Researcher: The target is a DUF411 domain-containing protein from Gammaproteobacteria: MKIVKSFLAAGLLAINAGVSAEEAAEITVYRSPTCSCCEKWLAHLQQDKFTVKDIVIGDIQAIKAKYGVTAELASCHTAIINGYVIEGHVPAGDIRTLLKSKPKVVGIAVPGMPAGTPGMEMGTKKEAYDVVSFDAQHRVQVFNSYQGSQ

The starting design is a 73-residue minibinder: QIREREISRDEALRILRDAGLDLDPEDYPLLPLPAEVLEEGDDIFIKAAFRRRDGVPVFIFGNLRTRDLSRSQ

Folding the sequences together gives this model.
């Protein structure tokens, strides 16, 4: 009586567990060593639970050119998160909106240094400003608006 | 409570030099944007943007009372 060893190859179906891991968003920030308002913006992001990679460099203009930041959009620092460019003192909430909506843009910016943006506190003064989006064709649109104080 | 004034390039450079930031006037022509001083309580804020000779903007912001000056280029 011959005993036949039957090996059942159990095909392991890879269970595609829908992993909705909410990873801590890492933002890479390029800034000059003398920018203390940039440091205050980094602290604002950390309070909103971003993981910040702070890269202090002497030639931030090369970074702006690499990432398509024009002179008209330029601010004190340039940051990168999930393939998006974040230029200047953008509020953390607008970064969150960008990451959630995932628009087809290069990034968002707050041009210059408006008083009252995160890291640009000038006492009680608040300038009106826009957060703008910009795309690869250099088109600019309003992403969010903040009213100033009188 | 809040007193704002626009200042000339030469006054901005003088104020910044007195606060320990000495910018060569030949290298830093003023951008068309105004330089300004804002006084609120004991705080004296300065905000200025300069264009380097090569066209690169230089952003200056600080509190003259505390001597916390930020320069980004």
């Amino acid at each position: 009586m011959k005993i036949v060893k039957s090996f059942l190859a159990a095909g392991l179906l890879a269970i595609n567990a829908g992993v909705s891991a909410e990873e801590a968003a890492e933002i890479t920030v390029y800034r000059s060593p003398t920018c203390s308002c940039c440091e205050k913006w980094l602290a604002h992001l950390q309070q909103d639970k971003f993981t910040v990679k702070d890269i202090v460099i002497g030639d931030i203009q090369a970074i702006k050119a690499k990432y398509g930041v024009t002179a008209e959009l330029a601010s004190c620092h340039t940051a990168i998160i999930n393939g998006y460019v974040i230029e200047g003192h953008v509020p953390a909430g607008d970064i969150r909106t960008l990451l959630k909506s995932k628009p087809k843009v290069v990034g968002i910016a707050v041009p210059g240094m408006p008083a009252g943006t995160p890291g640009m506190e000038m006492g009680t003064k608040k300038e009106a400003y826009d957060v703008v989006s910009f795309d690869a064709q250099h088109r600019v649109q309003v992403f969010n608006s903040y009213q100033g104080s009188q | 409570q809040i007193r704002e004034r626009e200042i000339s390039r030469d006054e901005a450079l003088r104020i910044l030099r007195d606060a320990g930031l000495d910018l060569d006037p030949e290298d830093y022509p003023l951008l068309p944007l105004p330089a300004e001083v804002l006084e609120e309580g004991d705080d004296i804020f300065i905000k200025a943007a300069f264009r380097r000779r090569d066209g690169v903007p230089v952003f200056i912001f600080g509190n003259l009372r505390t001597r916390d000056l930020s320069r980004s280029q």

Where do they meet?

Modeller: The binder's strands lie against target residues S32 to K40, A71 to C76, and the loops spanning G112 to E127, a surface rich in cysteine, methionine and glycine. All structures and outcomes here are computed, and no experiment backs them. Each trial is compared with the parent sequence, meaning the best design so far.

Researcher: The first trial is F59I. The binder's F59, in strand 4, rests against the target's A74, S75, C76, G112 and M113. What happens with isoleucine?

Modeller: The variant is far less likely to bind, by the model. It has no reliable pose, so its contacts are unknown. A short, branched side chain probably cannot cover the patch as a flat ring does.

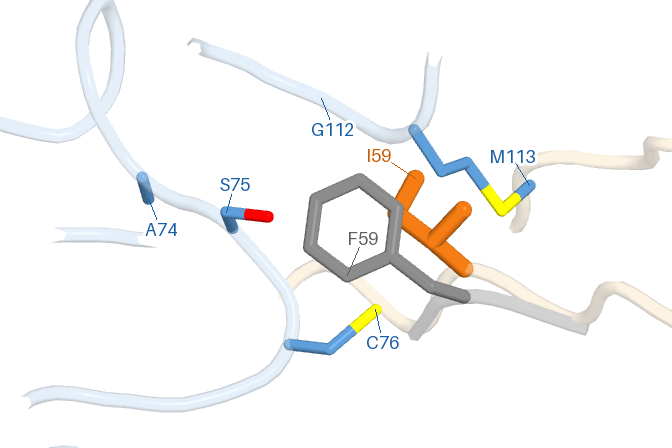
F59I laid onto the parent's pose near target A74, S75, C76, G112 and M113, with the old side chain gray, the new one orange and target residues blue. Only one of the repeated predictions is pictured each time, with dashes for its possible hydrogen bonds; only those that persist from model to model count as bonds in the text.

Researcher: What about S72I, in strand 5? The serine sits against the target's C35 and C76.

Modeller: That edit is disfavored by the calculation. Isoleucine keeps both cysteines and reaches target C37, but the binder's S70 stops packing on target S36 and C37. The added bulk may displace its neighbor.

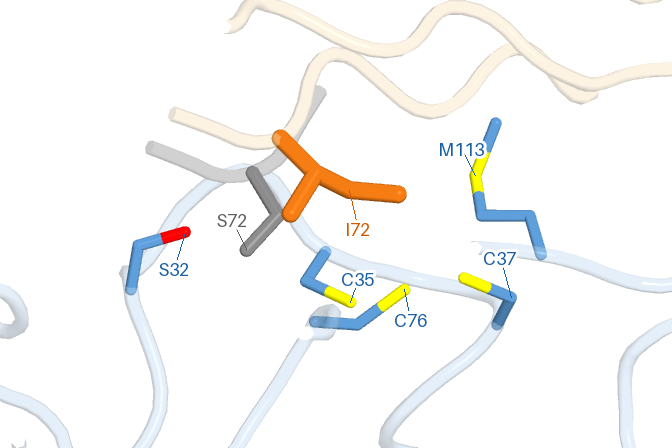
S72I beside target C35, C37 and C76.

Researcher: In strand 3, the binder's K47 packs on target M113 and M122, hydrogen-bonds to the M113 backbone and forms a salt bridge with target E127. How does K47R fare?

Modeller: It is predicted to be beneficial and joins the parent sequence. Arginine retains all those contacts, despite lying near the target's positive K125. Its broad guanidinium group may serve the backbone and the carboxylate together better than lysine's amine does.

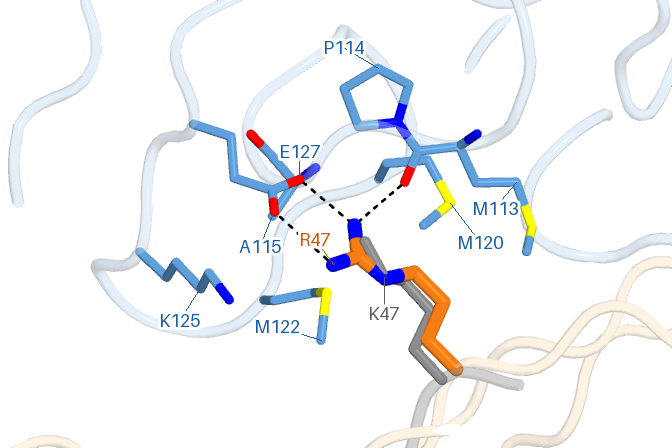
K47R among target M113, M122, K125 and E127.

Researcher: And R47Y, replacing that arginine as it spans target M113, M122 and E127?

Modeller: This is computed to be strongly unfavorable. Tyrosine touches target M113 and M120, but the backbone hydrogen bond and salt bridge are gone. Packing alone apparently cannot replace a positively charged donor here.

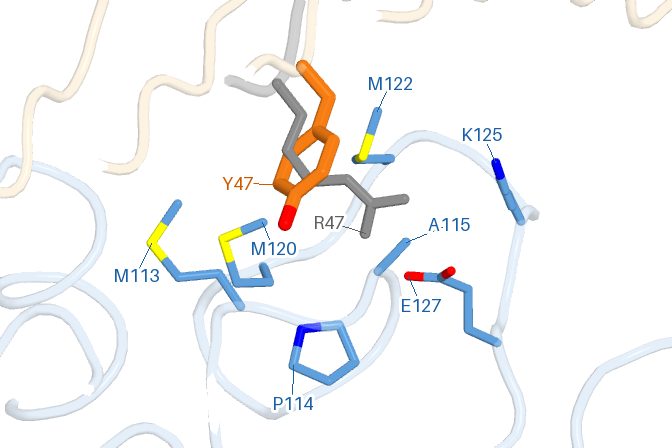
R47Y with target M113, M120, M122 and E127.

Researcher: Near the binder's N-terminus, the loop residue I2 leans on target K125. What does I2Y do?

Modeller: It is expected to enhance affinity, so it is carried forward. Tyrosine leans on the same lysine, and the contacts offer no clear explanation. An aromatic face may simply suit lysine's long chain and charged tip.

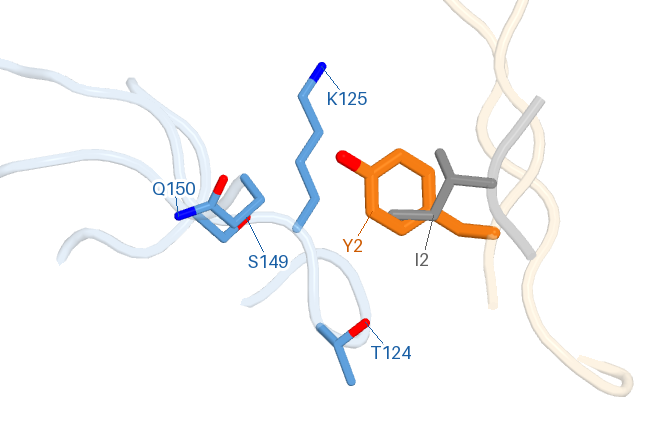
I2Y near target T124, K125, S149 and Q150.

Researcher: Next is F45N, in strand 3, where the phenylalanine covers target M122 and G123.

Modeller: The edit is heavily disfavored by the calculation, and the binder cannot be placed with confidence. Glycine leaves backbone exposed for a ring to lie on, and a small polar amide is probably a poor substitute.

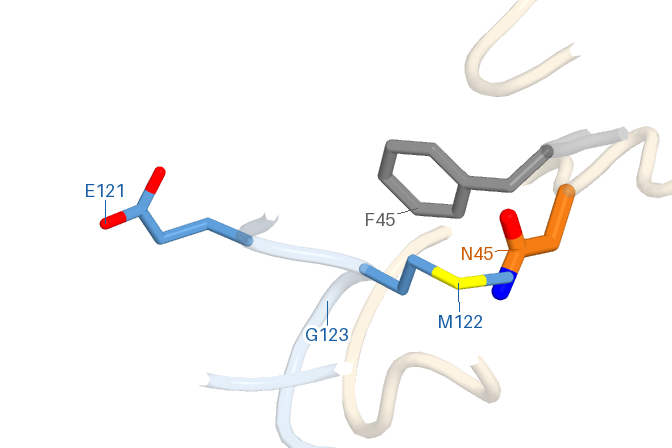
F45N laid onto the parent's pose beside target E121, M122 and G123.

Researcher: The binder's L69, in strand 5, only grazes target T34 and S36. Does L69M change anything?

Modeller: It is predicted to be neutral, and the parent sequence keeps leucine. The backbone of M69 hydrogen-bonds to target S36, while other contacts come and go. Neither side chain appears to do much against the target.

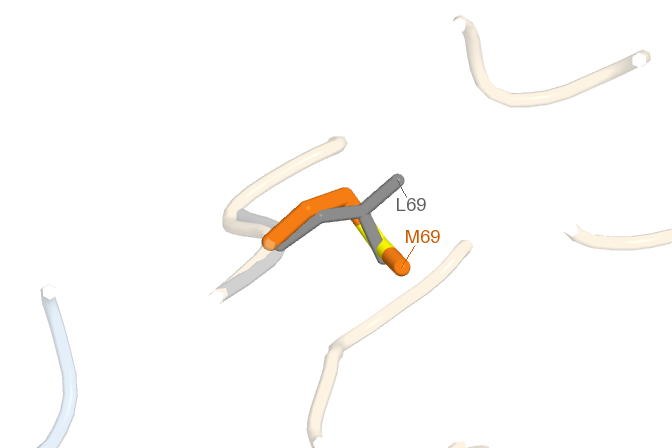
L69M, with no target residue close enough to be drawn.

Researcher: Now S72M. In the current parent, the serine touches target C35 and C76 and hydrogen-bonds to the C76 backbone.

Modeller: Methionine is expected to reduce affinity. It adds contact with target C37 but gives up the hydrogen bond, and the binder's S70 again loses packing on target S36 and C37. Even a flexible side chain seems too large here.

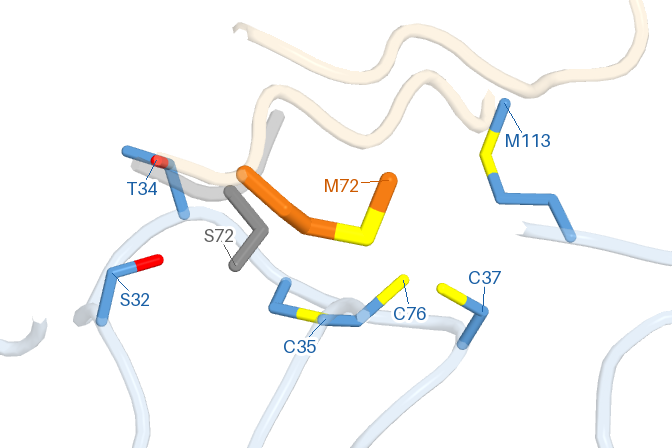
S72M beside target C35, C37 and C76.

Researcher: The binder's P32 lies in a loop and makes no consistent contact with the target. What about P32F?

Modeller: That variant is more likely to bind, by the model, and becomes the parent sequence. The ring reaches target A71, plausibly extending the nonpolar interface. The gain comes even though the binder's S72 loses its packing on target C35 and its hydrogen bond to target C76.

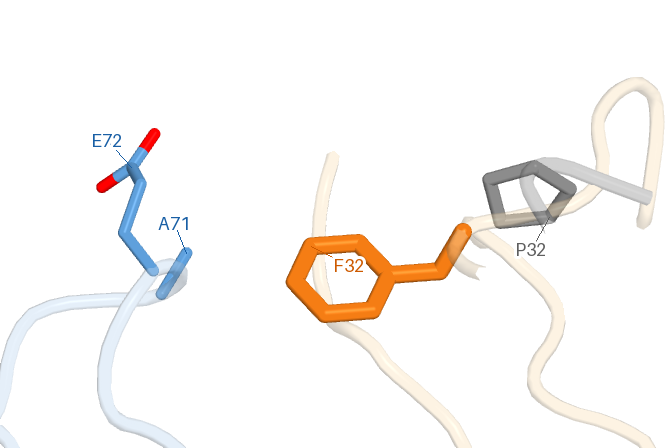
P32F near target A71 and E72.

Researcher: What if L69G removes the leucine side chain that sits at the fringe of target T34 and S36?

Modeller: The result is computed to be unfavorable. Glycine is just as marginal a contact, though the binder's S70 slips off target C37. Since methionine is tolerated, I suspect that glycine's flexibility loosens the strand.

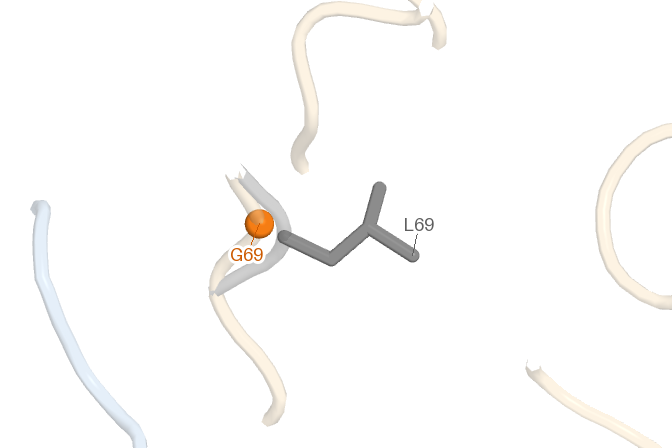
L69G, with no target residue near enough to appear.

Researcher: In strand 4, the binder's P57 touches target A71. How does P57I compare?

Modeller: Isoleucine is favored by the calculation and is kept. It also touches A71, while the binder's S72 regains its packing on target C35 and its hydrogen bond to target C76. Backbone bonds from binder R71 and S72 to target S32 disappear. Isoleucine generally suits a strand better than proline, which may explain the gain.

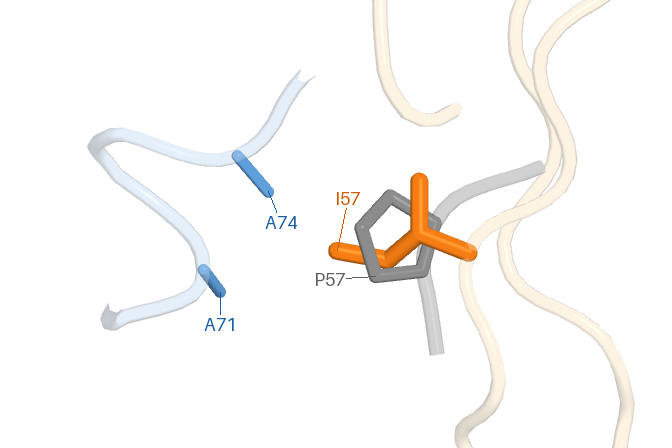
P57I beside target A71 and A74.

Researcher: R47Y comes up again on this newer parent. The arginine still engages target M113, M122 and E127.

Modeller: It is predicted to be severely deleterious here too. Tyrosine retains only packing on target M113, with neither salt bridge nor backbone hydrogen bond. The intervening edits do not seem to relieve the need for a basic residue.

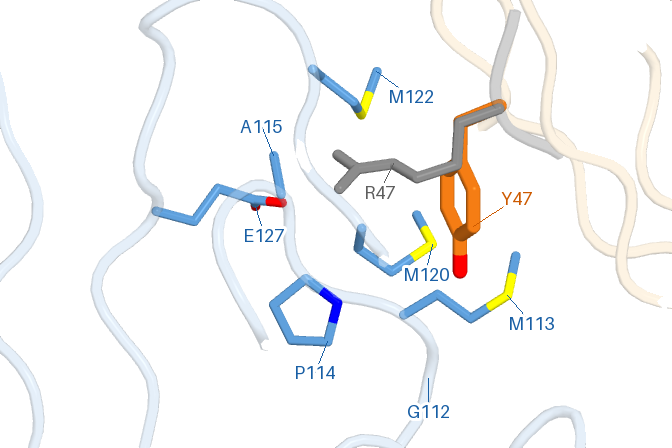
R47Y on the newer parent, with target M113, M120, M122 and E127.

Researcher: What about F59L? The binder's ring now contacts target A74, S75, C76 and M113.

Modeller: Leucine makes the design less likely to bind, by the model. It holds S75, C76 and M113 but loses A74, and the binder's I57 comes away from target A71. Leucine branches at the same carbon as phenylalanine, which may be why it costs less than isoleucine.

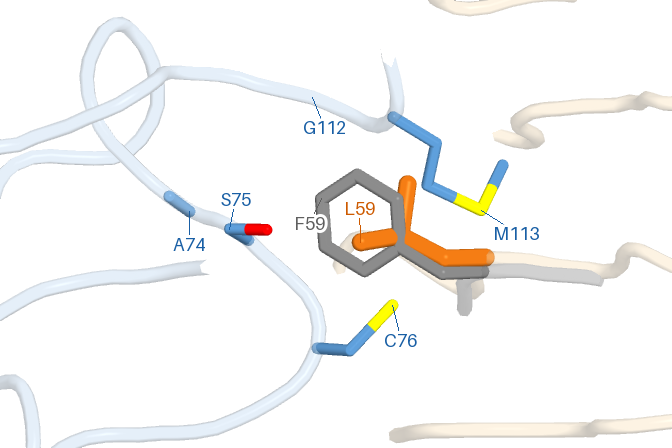
F59L against target A74, S75, C76, G112 and M113.

Researcher: The binder's R71, in strand 5, hydrogen-bonds through its backbone to target T34 and C35. What follows from R71V?

Modeller: The calculation neither favors nor disfavors it, so arginine stays. Valine makes the same bonds. This position seems to contribute through its main chain, which both residues can offer.

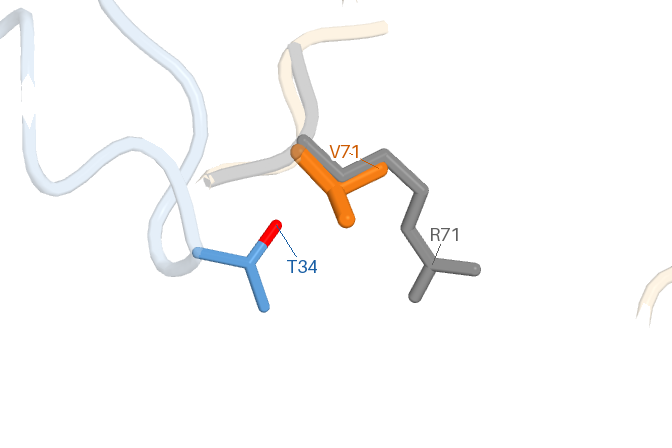
R71V next to target T34.

Researcher: In strand 2, the binder's E40 packs on target G123 and T124 and hydrogen-bonds to both the side chain and backbone of T124. How about E40N?

Modeller: It is expected to reduce affinity sharply. Asparagine only brushes the loop, the hydrogen bonds vanish, and the binder's F45 loses target G123. The shorter, neutral side chain probably lacks the reach and accepting strength of glutamate.

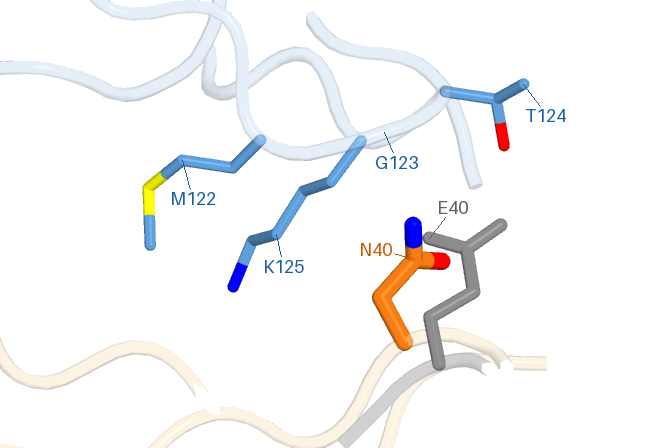
E40N near target M122, G123, T124 and K125.

Researcher: F59I now returns on the current parent, replacing the ring that covers target A74, S75, C76 and M113.

Modeller: Again it is computed to be strongly unfavorable. This time there is a pose, in which isoleucine touches only target G112 and M113. The binder's F32, L38 and R47 also lose packing, suggesting that the ring helps seat the wider interface.

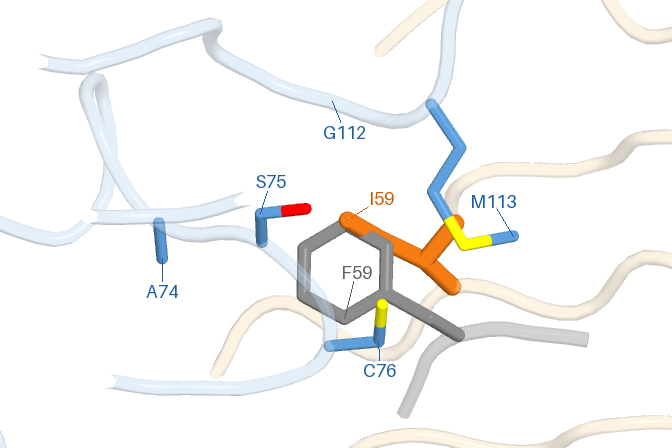
F59I on the current parent, with target A74, S75, C76, G112 and M113.

Researcher: And E40G, at the glutamate that packs on target G123 and bonds to T124?

Modeller: That design is much less likely to bind, by the model. Glycine makes no lasting contact, and the binder's F45 again leaves target G123. As with asparagine, this suggests that glutamate holds the target loop where the ring can meet it.

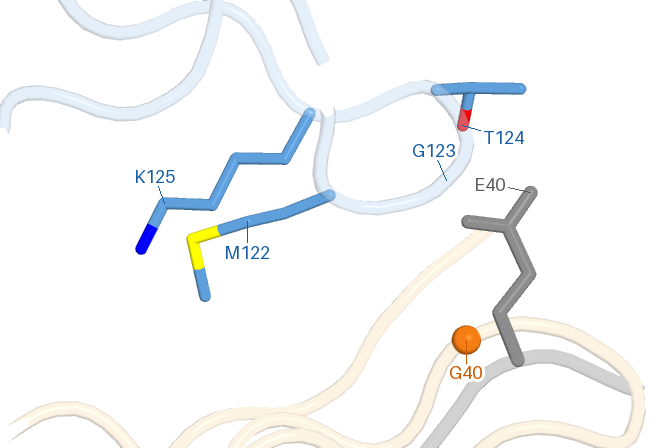
E40G near target M122, G123, T124 and K125.

Researcher: What does S72Y do? The serine lies against target C35 and C76, with its hydrogen bond to the C76 backbone.

Modeller: Tyrosine is predicted to be highly deleterious. It touches both cysteines and target M113 but loses the hydrogen bond. The binder's F59 is parted from target C76, and its F32 from target A71. The largest replacement fares worst, consistent with crowding.

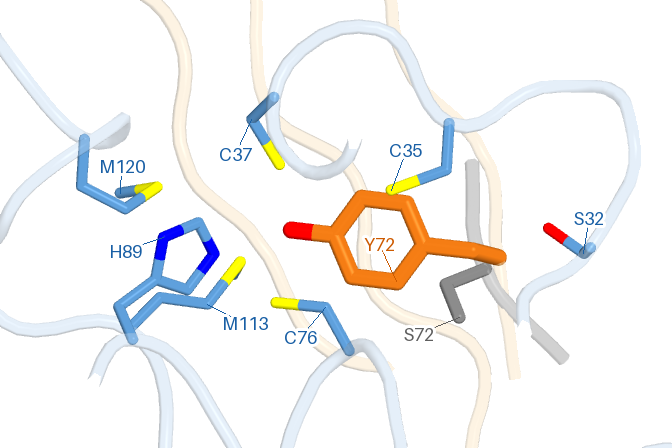
S72Y among target C35, C76, H89 and M113.

Researcher: Then F45A, at the binder ring that lies over target M122 and G123?

Modeller: Alanine is strongly disfavored by the calculation. It scarcely reaches M122, and the binder's D68 loses its hydrogen bond to target S36. Alanine is nonpolar, so taken with asparagine this points to the missing ring surface as the likely cause.

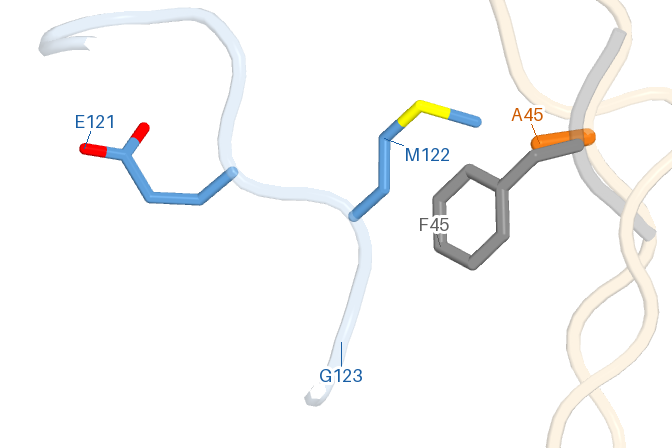
F45A beside target E121, M122 and G123.

Researcher: Which design is best overall?

Modeller: The one carrying I2Y, P32F, K47R and P57I. It has a confidently predicted interface and is far more likely to bind than the starting design, by the model.

Its sequence is: QYREREISRDEALRILRDAGLDLDPEDYPLLFLPAEVLEEGDDIFIRAAFRRRDGVIVFIFGNLRTRDLSRSQ

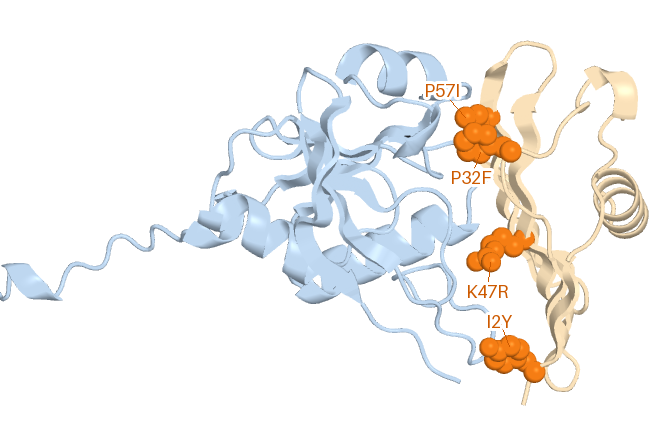
The final complex, with the target pale blue, the binder pale orange and side chains that differ from the start as orange spheres.

Researcher: So what does this target want from a binder?

Modeller: The predictions favor phenylalanine at binder position 59, over target A74 to C76 and M113, and at position 45, over target M122 and G123. They favor arginine at binder position 47, linking the target's M113 backbone and E127, and glutamate at position 40, bonding to target T124. Beside the target's C35 and C76, they prefer a small serine at binder position 72.

Around that core, the model favors binder Y2 against target K125, and binder F32 and I57 against target A71. Binder position 71 appears to work through its backbone and accepts valine, while position 69 accepts leucine or methionine.

The predictions argue against smaller replacements for the binder's F45, F59 or E40, tyrosine in place of its R47, glycine at position 69, and bulk at position 72, even when that bulk touches more of the target.